Researcher: The target is colicin from Pseudomonadota, with this sequence: MKIPDWLLLALWRSMIGEVYSDIRAVAVSLSEERQLTIRYYLDREPTDFDWESLEVVATNLSAQIGTDKIAHVELECEFSDLPVGKLDFMDGVVYSRREYDMPQ

The starting minibinder is: NAYDPEEDPDVEHFVLRQGDYYLHADFTRYGVLVYAVPVDEEVEGPEEVPEPARESVVFPEGASDEERRRIAEAVVERMFAYVRAEEERRRRQ

Structure prediction before any mutation:
């Protein structure tokens, strides 16, 4: 479903200081049951570091919002070498690495 | 000291999708720059986006991390409001 403005802001605030160059994009989805999925697209295979980074983002997010707004947060990490235009951004994108020099 | 946006690891470049717009937010230690671009348009950079679809704020000297974050959030909230107004206007056309 469409990501509401208050959630986009909370996600952005949760990610300040947490993004790093291996992250190509961060995509999100929100279900009508208020389940939020946060997905890292990486330019290399995920490691424990990347999963821990996502856990920090989820923790920062929960510090801002109550469980009455988001019932559950699901975290996903995956490697992709697809062109950025082919990545599945689900319901929205909250971070996209600058890749303008890459072929479309 | 001199800021080099192409090589500055302290610059965080965020892209947030709200409706039919991408909101770009460049967060640095010196300030924040937010600009909104329709998803079907391409721009080379923020200089191609006129006010009020672009807003920047320089942080006060010595601002804490919390104060910088708060200022930046206000700019993003204003841009959300701008985008909502623009989407309403385009629908009436």
């Amino acid at each position: 479903m469409k990501i509401p403005d208050w959630l986009l802001l909370a996600l952005w605030r949760s990610m300040i200081g947490e993004v790093y160059s291996d992250i190509r994009a961060v995509a999100v989805s929100l279900s009508e049951e208020r389940q939020l999925t946060i997905r890292y697209y990486l330019d290399r295979e995920p490691t424990d570091f990347d999963w821990e980074s996502l856990e920090v983002v989820a923790t920062n997010l929960s510090a801002q919002i109550g469980t009455d707004k988001i019932a559950h947060v699901e975290l996903e990490c995956e490697f992709s070498d697809l062109p950025v235009g082919k990545l599945d951004f689900m319901d929205g994108v909250v971070y996209s690495r600058r890749e303008y020099d890459m072929p479309q | 000291n001199a800021y080099d946006p192409e090589e500055d690891p302290d610059v965080e470049h965020f892209v947030l999708r709200q409706g039919d717009y991408y909101l770009h937010a460049d967060f640095t230690r010196y300030g924040v720059l937010v600009y909104a671009v329709p998803v079907d348009e391409e721009v080379e950079g923020p200089e191609e986006v006129p006010e009020p679809a672009r807003e920047s704020v320089v942080f006060p000297e010595g601002a804490s991390d919390e104060e910088r974050r708060r200022i930046a959030e206000a700019v993003v909230e204003r841009m959300f409001a701008y985008v909502r107004a623009e989407e309403e206007r385009r629908r009436r056309q």

Modeller: All structures and binding changes discussed here are computational predictions, not experimental observations.

Researcher: What does p.Val76Ile, in the binder's first helix, do?

Modeller: Predicted binding is weaker, so the starting design remains the parent. Val76 rests against the target's Leu9 and Trp12, whereas the isoleucine design cannot be placed reliably on the target. The extra carbon may crowd a snug site, but that is only an inference.

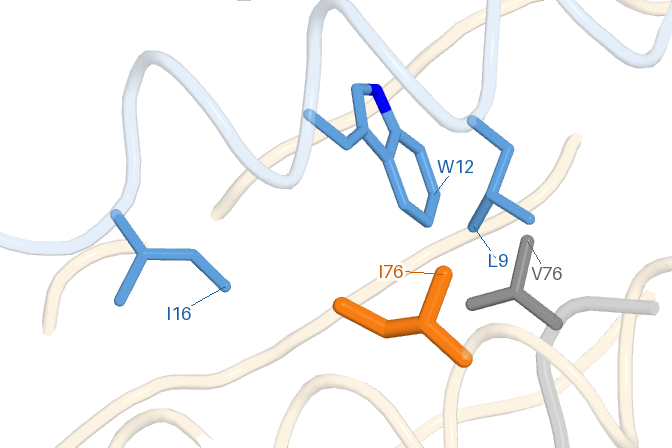
The p.Val76Ile site, with the old side chain in gray, the new one in orange and target Leu9, Trp12 and Ile16 in blue. These views use one predicted model apiece and draw its polar contacts as dashes; the discussion ignores those that don't recur across predictions.

Researcher: And p.Arg69Ile, in the same helix?

Modeller: The calculation favors it, and this design becomes the parent. Arg69 only grazes the target's Arg13 and Ile16, while Ile69 settles against both. It probably helps to have a nonpolar surface there instead of a positive charge beside another arginine. Elsewhere, binder Val15 gains a backbone hydrogen bond to target Val94, and binder Val76 loses contact with target Trp12.

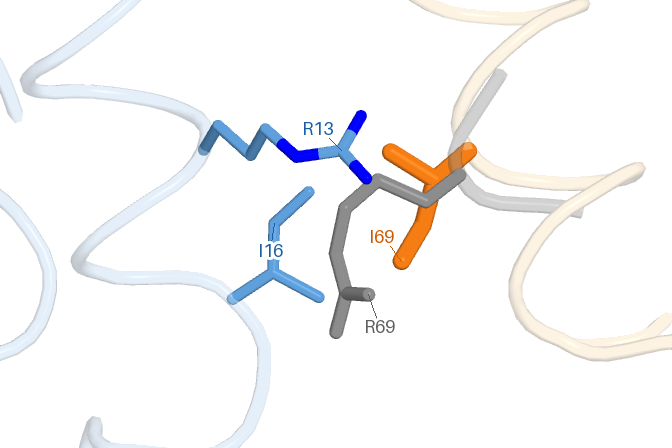
The p.Arg69Ile mutation beside target Arg13 and Ile16.

Researcher: How does p.Tyr35Arg, in the third strand, fare?

Modeller: Predicted binding is about the same, so the parent stays. Tyr35 hardly reaches target Arg98, and Arg35 puts a like charge close to it. Meanwhile binder Glu6 gains a salt bridge to that same arginine, so repulsion and attraction may cancel.

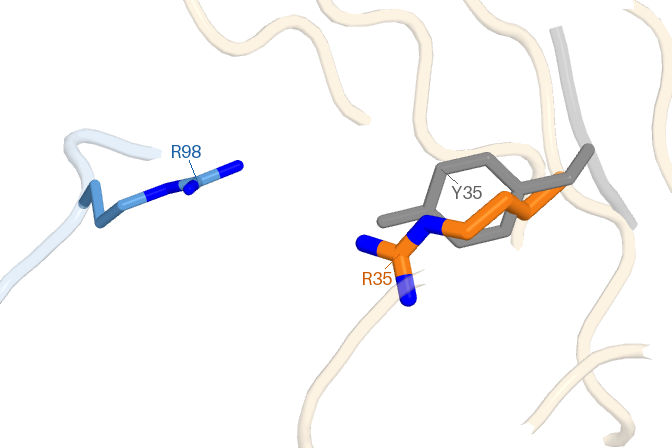
The p.Tyr35Arg mutation with target Arg98.

Researcher: What about p.Asn1His, at the binder's amino terminus?

Modeller: It is level with the parent by the score and is not kept. Neither residue holds a lasting contact with the target from this loop. Binder Arg17 gains packing against target Val93 and binder Val15 loses its hydrogen bond to target Val94, with no evident net effect.

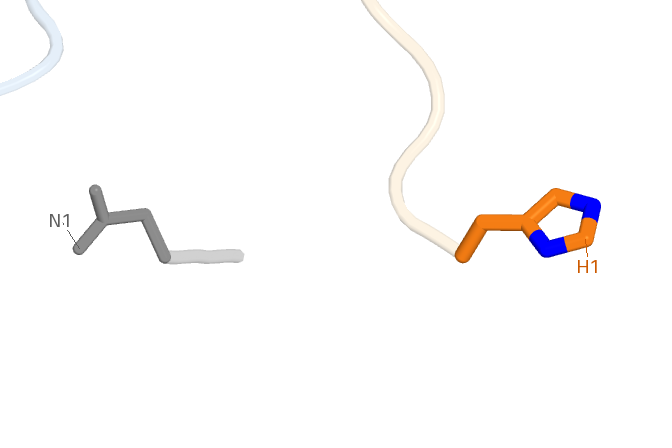
The p.Asn1His site, with the old binder overlaid on the new pose and no target residue near enough to draw.

Researcher: Does p.Tyr3Trp, in the same loop, change anything?

Modeller: Expected affinity is essentially unchanged, and Tyr3 stays. Neither ring engages the target consistently, so the larger aromatic surface presumably has nothing to bury itself against.

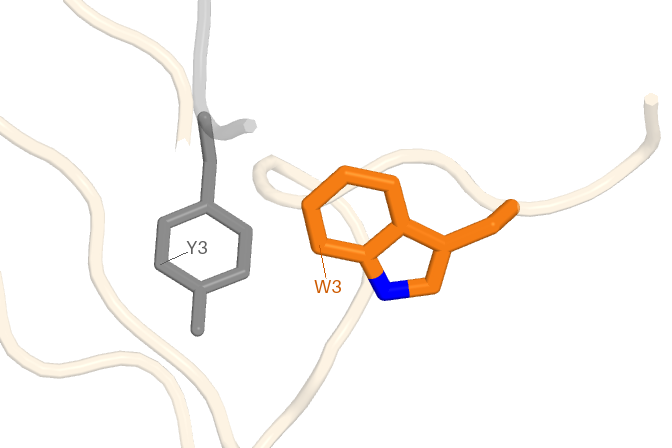
The p.Tyr3Trp site, with the old binder superimposed on the new pose and no target residue within drawing range.

Researcher: What happens with p.Phe14Trp/p.Glu73Tyr, which alters the first strand and the helix together?

Modeller: The pair is predicted to destabilize the complex greatly and is dropped. In the parent, Phe14 lies among the target's Trp12, Met15, Ile16, Val19 and Tyr95, while Glu73 touches target Leu9 and Trp12 and forms a salt bridge with target Arg13. The new design has no trustworthy bound arrangement. Added bulk and the missing negative charge could both matter, and this design cannot separate them.

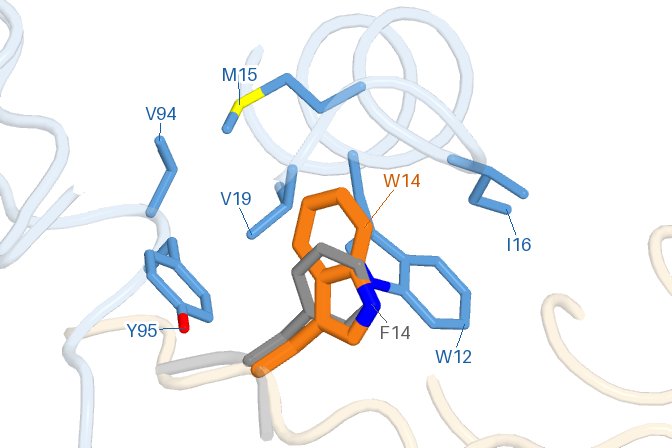
The p.Phe14Trp mutation with target Trp12, Met15, Ile16, Val19, Val94 and Tyr95.

Researcher: How about p.Arg17Gln, further along the first strand?

Modeller: Predicted binding is stronger, and Gln17 is carried forward. Both residues make a backbone hydrogen bond with target Val93, as paired strands do, but glutamine also lies against target Gly92. A shorter, uncharged side chain may fit more closely along this strand of the target.

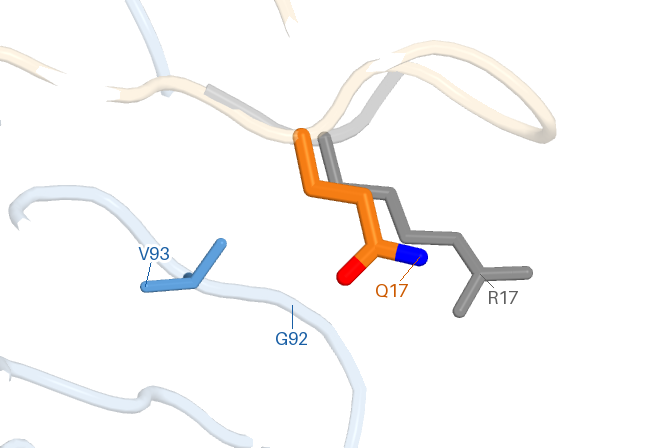
The p.Arg17Gln mutation beside target Gly92 and Val93.

Researcher: And p.Val15Met, on the same binder strand?

Modeller: The calculation has no real preference, so Val15 remains. Methionine keeps the backbone hydrogen bond to target Tyr95 and the contact with target Ser96, and also reaches target Val93. That the extra contact brings no gain suggests this position works mainly through its backbone.

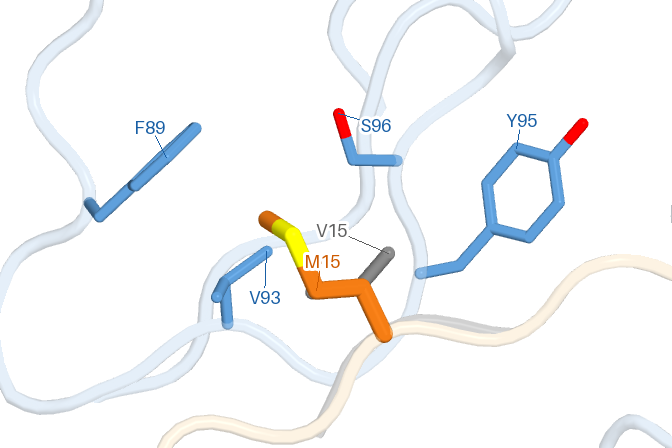
The p.Val15Met mutation with target Phe89, Val93, Tyr95 and Ser96.

Researcher: What is the result of p.Phe14Ala?

Modeller: It is expected to reduce affinity sharply, and the parent stands. The phenyl ring nestles against the target's Trp12, Met15, Ile16 and Tyr95, whereas alanine only brushes target Trp12, Val94 and Tyr95. A lone methyl group probably leaves this hydrophobic patch unfilled. Binder Glu12 also loses contact with target Val19, and binder Asp26 loses its salt bridge to target Arg98.

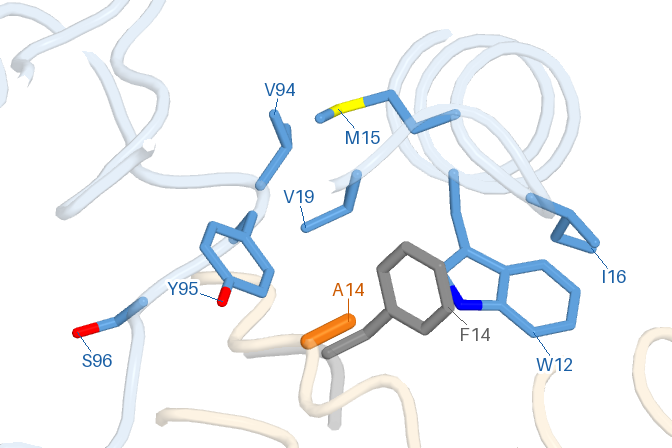
The p.Phe14Ala mutation among target Trp12, Met15, Ile16, Val19, Val94, Tyr95 and Ser96.

Researcher: Where does p.Ala25Val, in the second strand, rank?

Modeller: It is superior by the score and becomes the parent. Ala25 scarcely reaches target Trp12, but valine presses against it, so the two added methyl groups plausibly fill a gap beside the indole ring. The gain comes even though binder Glu12 parts from target Val19 and binder Phe14 from target Tyr95.

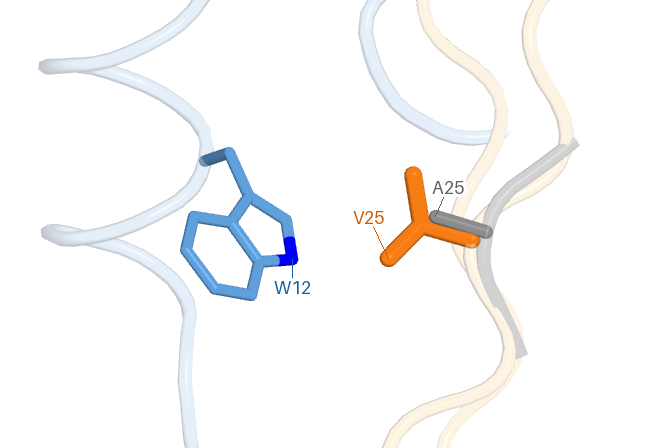
The p.Ala25Val mutation next to target Trp12.

Researcher: What does p.Phe14Trp do by itself?

Modeller: The calculation disfavors it, so Phe14 stays. Tryptophan retains phenylalanine's contacts with target Trp12, Met15 and Ile16 and adds target Val19 and Tyr95, while binder Val76 regains target Trp12. However, binder Glu12 loses its hydrogen bond to the backbone of target Gly17. The larger ring may nudge its neighbors out of position, so more contact need not mean a better fit.

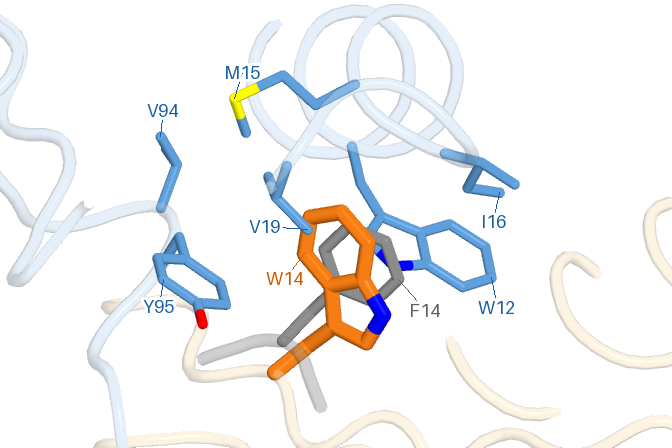
The p.Phe14Trp mutation amid target Trp12, Met15, Ile16, Val19, Val94 and Tyr95.

Researcher: And p.Gln18Ser, in the loop after the first strand?

Modeller: This mutation is predicted to stabilize the complex, and it joins the parent. Gln18 hydrogen-bonds to target Asp5 and touches target Leu8, while serine keeps just the hydrogen bond. The contacts alone do not explain the gain, though a shorter side chain may give up less freedom in making that bond.

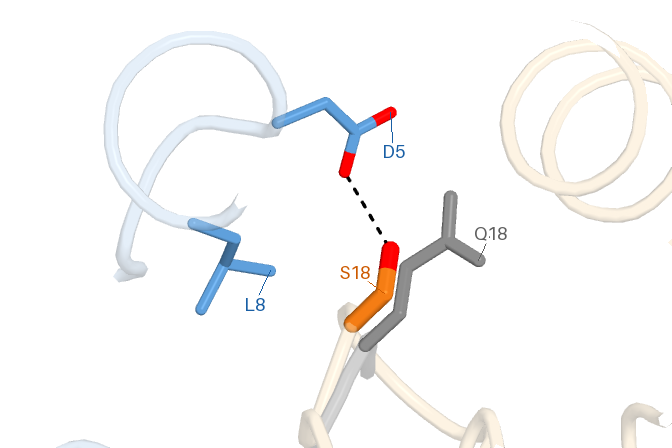
The p.Gln18Ser mutation with target Asp5 and Leu8.

Researcher: Back on the first strand, how does p.Gln17Val compare?

Modeller: Predicted binding is much weaker, and Gln17 is retained. Valine still lies against target Gly92 and Val93 and preserves the backbone pairing. It cannot, however, make the hydrogen bond that glutamine's side chain offers to the backbone of target Val93 in this parent, and binder Tyr22 loses its contact with that residue too. Both losses may contribute, suggesting that a neutral, flexible amide suits the site better than a branched hydrocarbon.

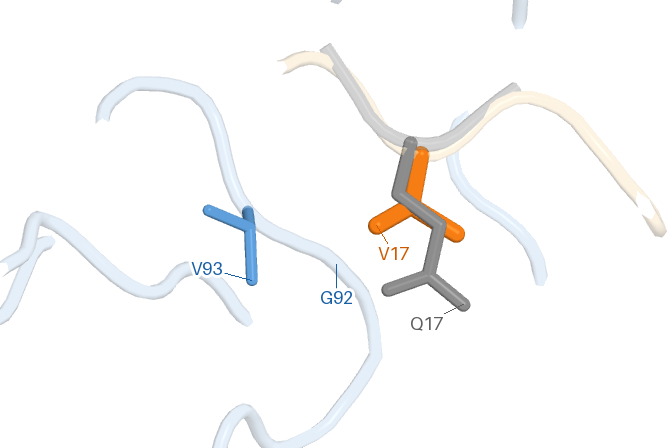
The p.Gln17Val mutation alongside target Gly92 and Val93.

Researcher: What about p.Glu77Tyr, in the helix?

Modeller: That design is inferior by the score and is set aside. Glu77 leans on target Leu9, probably through the nonpolar stem of its side chain, whereas tyrosine finds no stable partner on the target. The rigid ring may be unable to take the same path. Binder Gln17 also loses its side-chain hydrogen bond to target Val93.

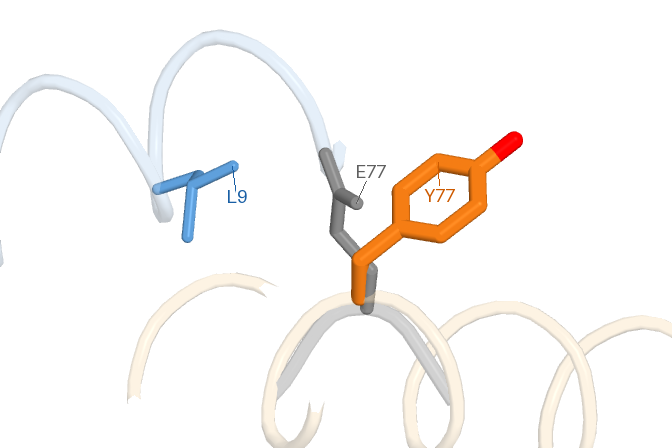
The p.Glu77Tyr mutation near target Leu9.

Researcher: How does the helix take p.Glu73Asn/p.Phe80Ile?

Modeller: Together they are expected to reduce affinity, so neither is kept. Asn73 touches target Arg13 and hydrogen-bonds to it, but gives up glutamate's salt bridge and its contacts with target Leu9 and Trp12. Ile80 stays against target Asp5 while trading target Leu8 for Leu9. Binder Ser18 loses its bond to target Asp5, and target Trp12 now meets binder Val76 instead of Val25. The lost charge pair is a plausible cause, but neither mutation is isolated.

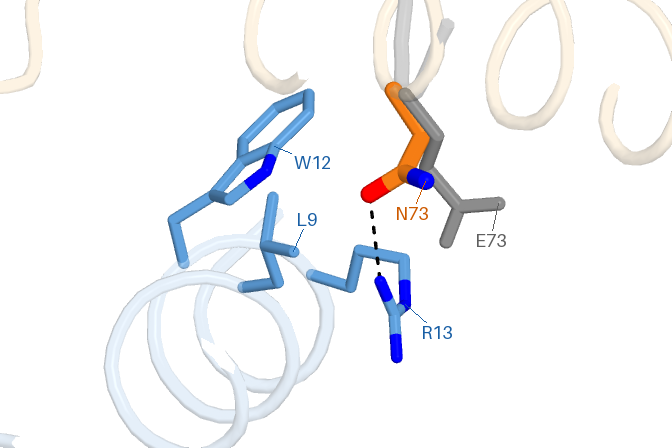
The p.Glu73Asn mutation with target Leu9, Trp12 and Arg13.

Researcher: What follows from p.Phe14Asp?

Modeller: It is predicted to destabilize the complex, and the parent is unchanged. Aspartate touches target Trp12 and hydrogen-bonds to it, but lacks phenylalanine's contacts with target Met15, Ile16 and Val19. The side chains of binder Glu12 and Gln17 also lose their hydrogen bonds to the target's backbone. With alanine and tryptophan disfavored too, the site appears to need both hydrophobic character and a particular size.

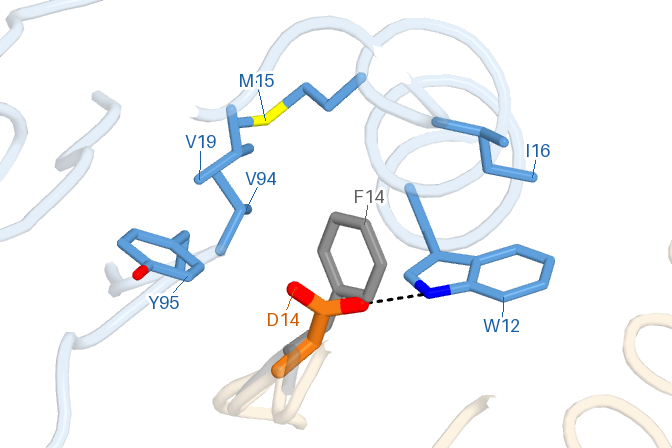
The p.Phe14Asp mutation facing target Trp12, Met15, Ile16, Val19, Val94 and Tyr95.

Researcher: And p.Thr28Gly, in the loop after the second strand?

Modeller: It is expected to enhance affinity and is carried forward. Neither threonine nor glycine has a persistent contact with the target, so the contacts offer no explanation. Glycine might let the loop turn with less strain, but that is conjecture.

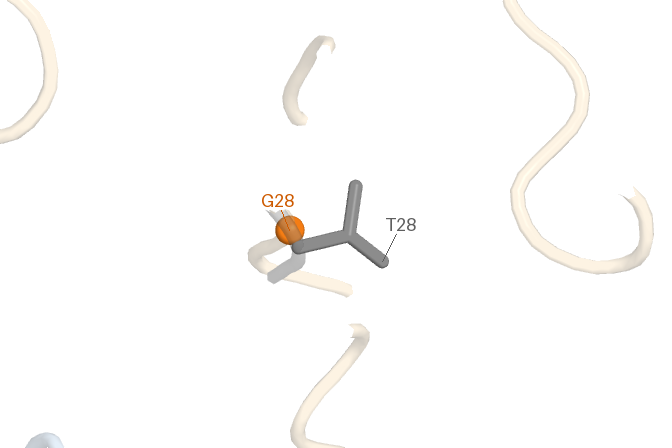
The p.Thr28Gly site, with no target residue close enough to show.

Researcher: What does p.Ser18Asn/p.Phe27Ile do, with one mutation in a loop and one in the second strand?

Modeller: The pair is favored by the calculation, and both are kept. Like serine, Asn18 hydrogen-bonds to target Asp5, but it also bonds to the backbone of target Ile3 and lies against target Met1, Ile3 and Leu8. Ile27 retains phenylalanine's contact with target Trp12 but not with target Ile16.

Elsewhere, binder Phe14, Leu16 and Val76 pick up target Tyr95, Leu8 and Trp12, respectively. Binder Gln17 loses its contact with target Gly92 and its side-chain bond to target Val93, from which binder Tyr22 also separates. Asparagine's wider reach could explain the gain, but neither mutation can be credited alone.

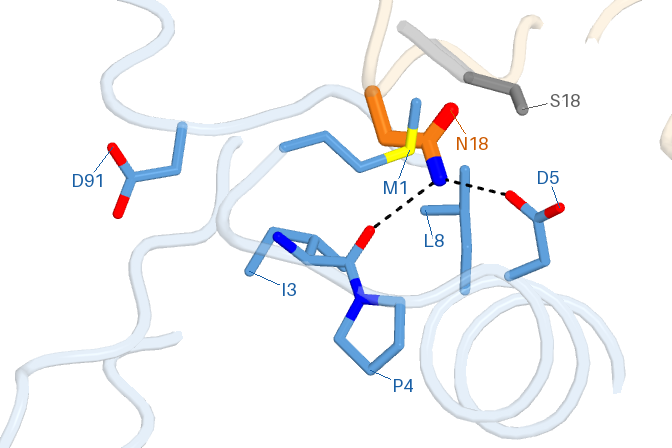
The p.Ser18Asn mutation with target Met1, Ile3, Pro4, Asp5, Leu8 and Asp91.

Researcher: Which design ranks highest overall?

Modeller: The one carrying p.Arg17Gln/p.Gln18Asn/p.Ala25Val/p.Phe27Ile/p.Thr28Gly/p.Arg69Ile. Its predicted binding is far stronger than that of the starting design, and its interface is modelled with confidence. Its sequence is: NAYDPEEDPDVEHFVLQNGDYYLHVDIGRYGVLVYAVPVDEEVEGPEEVPEPARESVVFPEGASDEERIRIAEAVVERMFAYVRAEEERRRRQ

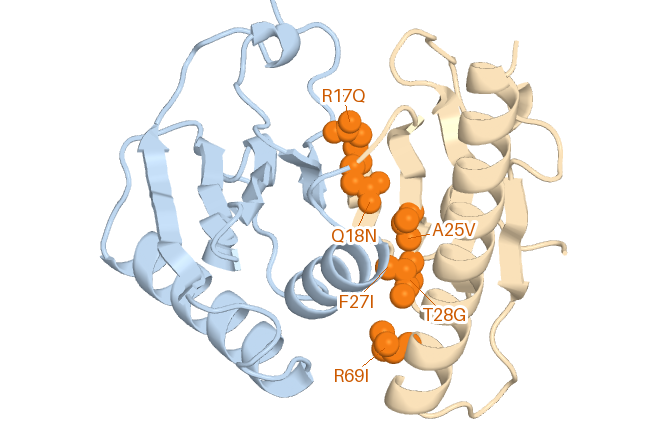
The whole final complex, with the target in pale blue, the binder in pale orange and the side chains that differ from the start as orange spheres.

Researcher: So what does this target want from a binder?

Modeller: The predictions favor a strand that pairs with the target's own, through the backbones of binder positions 15 and 17 and of target Tyr95 and Val93. Valine and methionine serve about equally at 15, while glutamine is preferred to arginine or valine at 17.

Beside that pairing, they favor well-fitted nonpolar side chains over the target's helical face. Binder Phe14 fills the patch around target Trp12, Met15 and Ile16, and binder Leu16, Val25, Ile27 and Val76 gather around the same tryptophan. Binder Ile69 covers target Arg13 and Ile16, while binder Glu77 and Phe80 meet target Leu9 and Leu8.

Polar partners complete the modelled interface: a short hydrogen-bonding residue at binder position 18 for target Asp5, binder Glu12 for the backbone of target Gly17, and salt bridges from binder Glu73 and Arg84 to target Arg13 and Asp5. Glycine is favored at binder position 28, for reasons the contacts leave open.

On the binder, the predictions argue against shrinking, enlarging or charging Phe14, against isoleucine at 76 and against tyrosine at 77. Replacing Glu73 also looks risky, though that evidence comes only from paired mutations.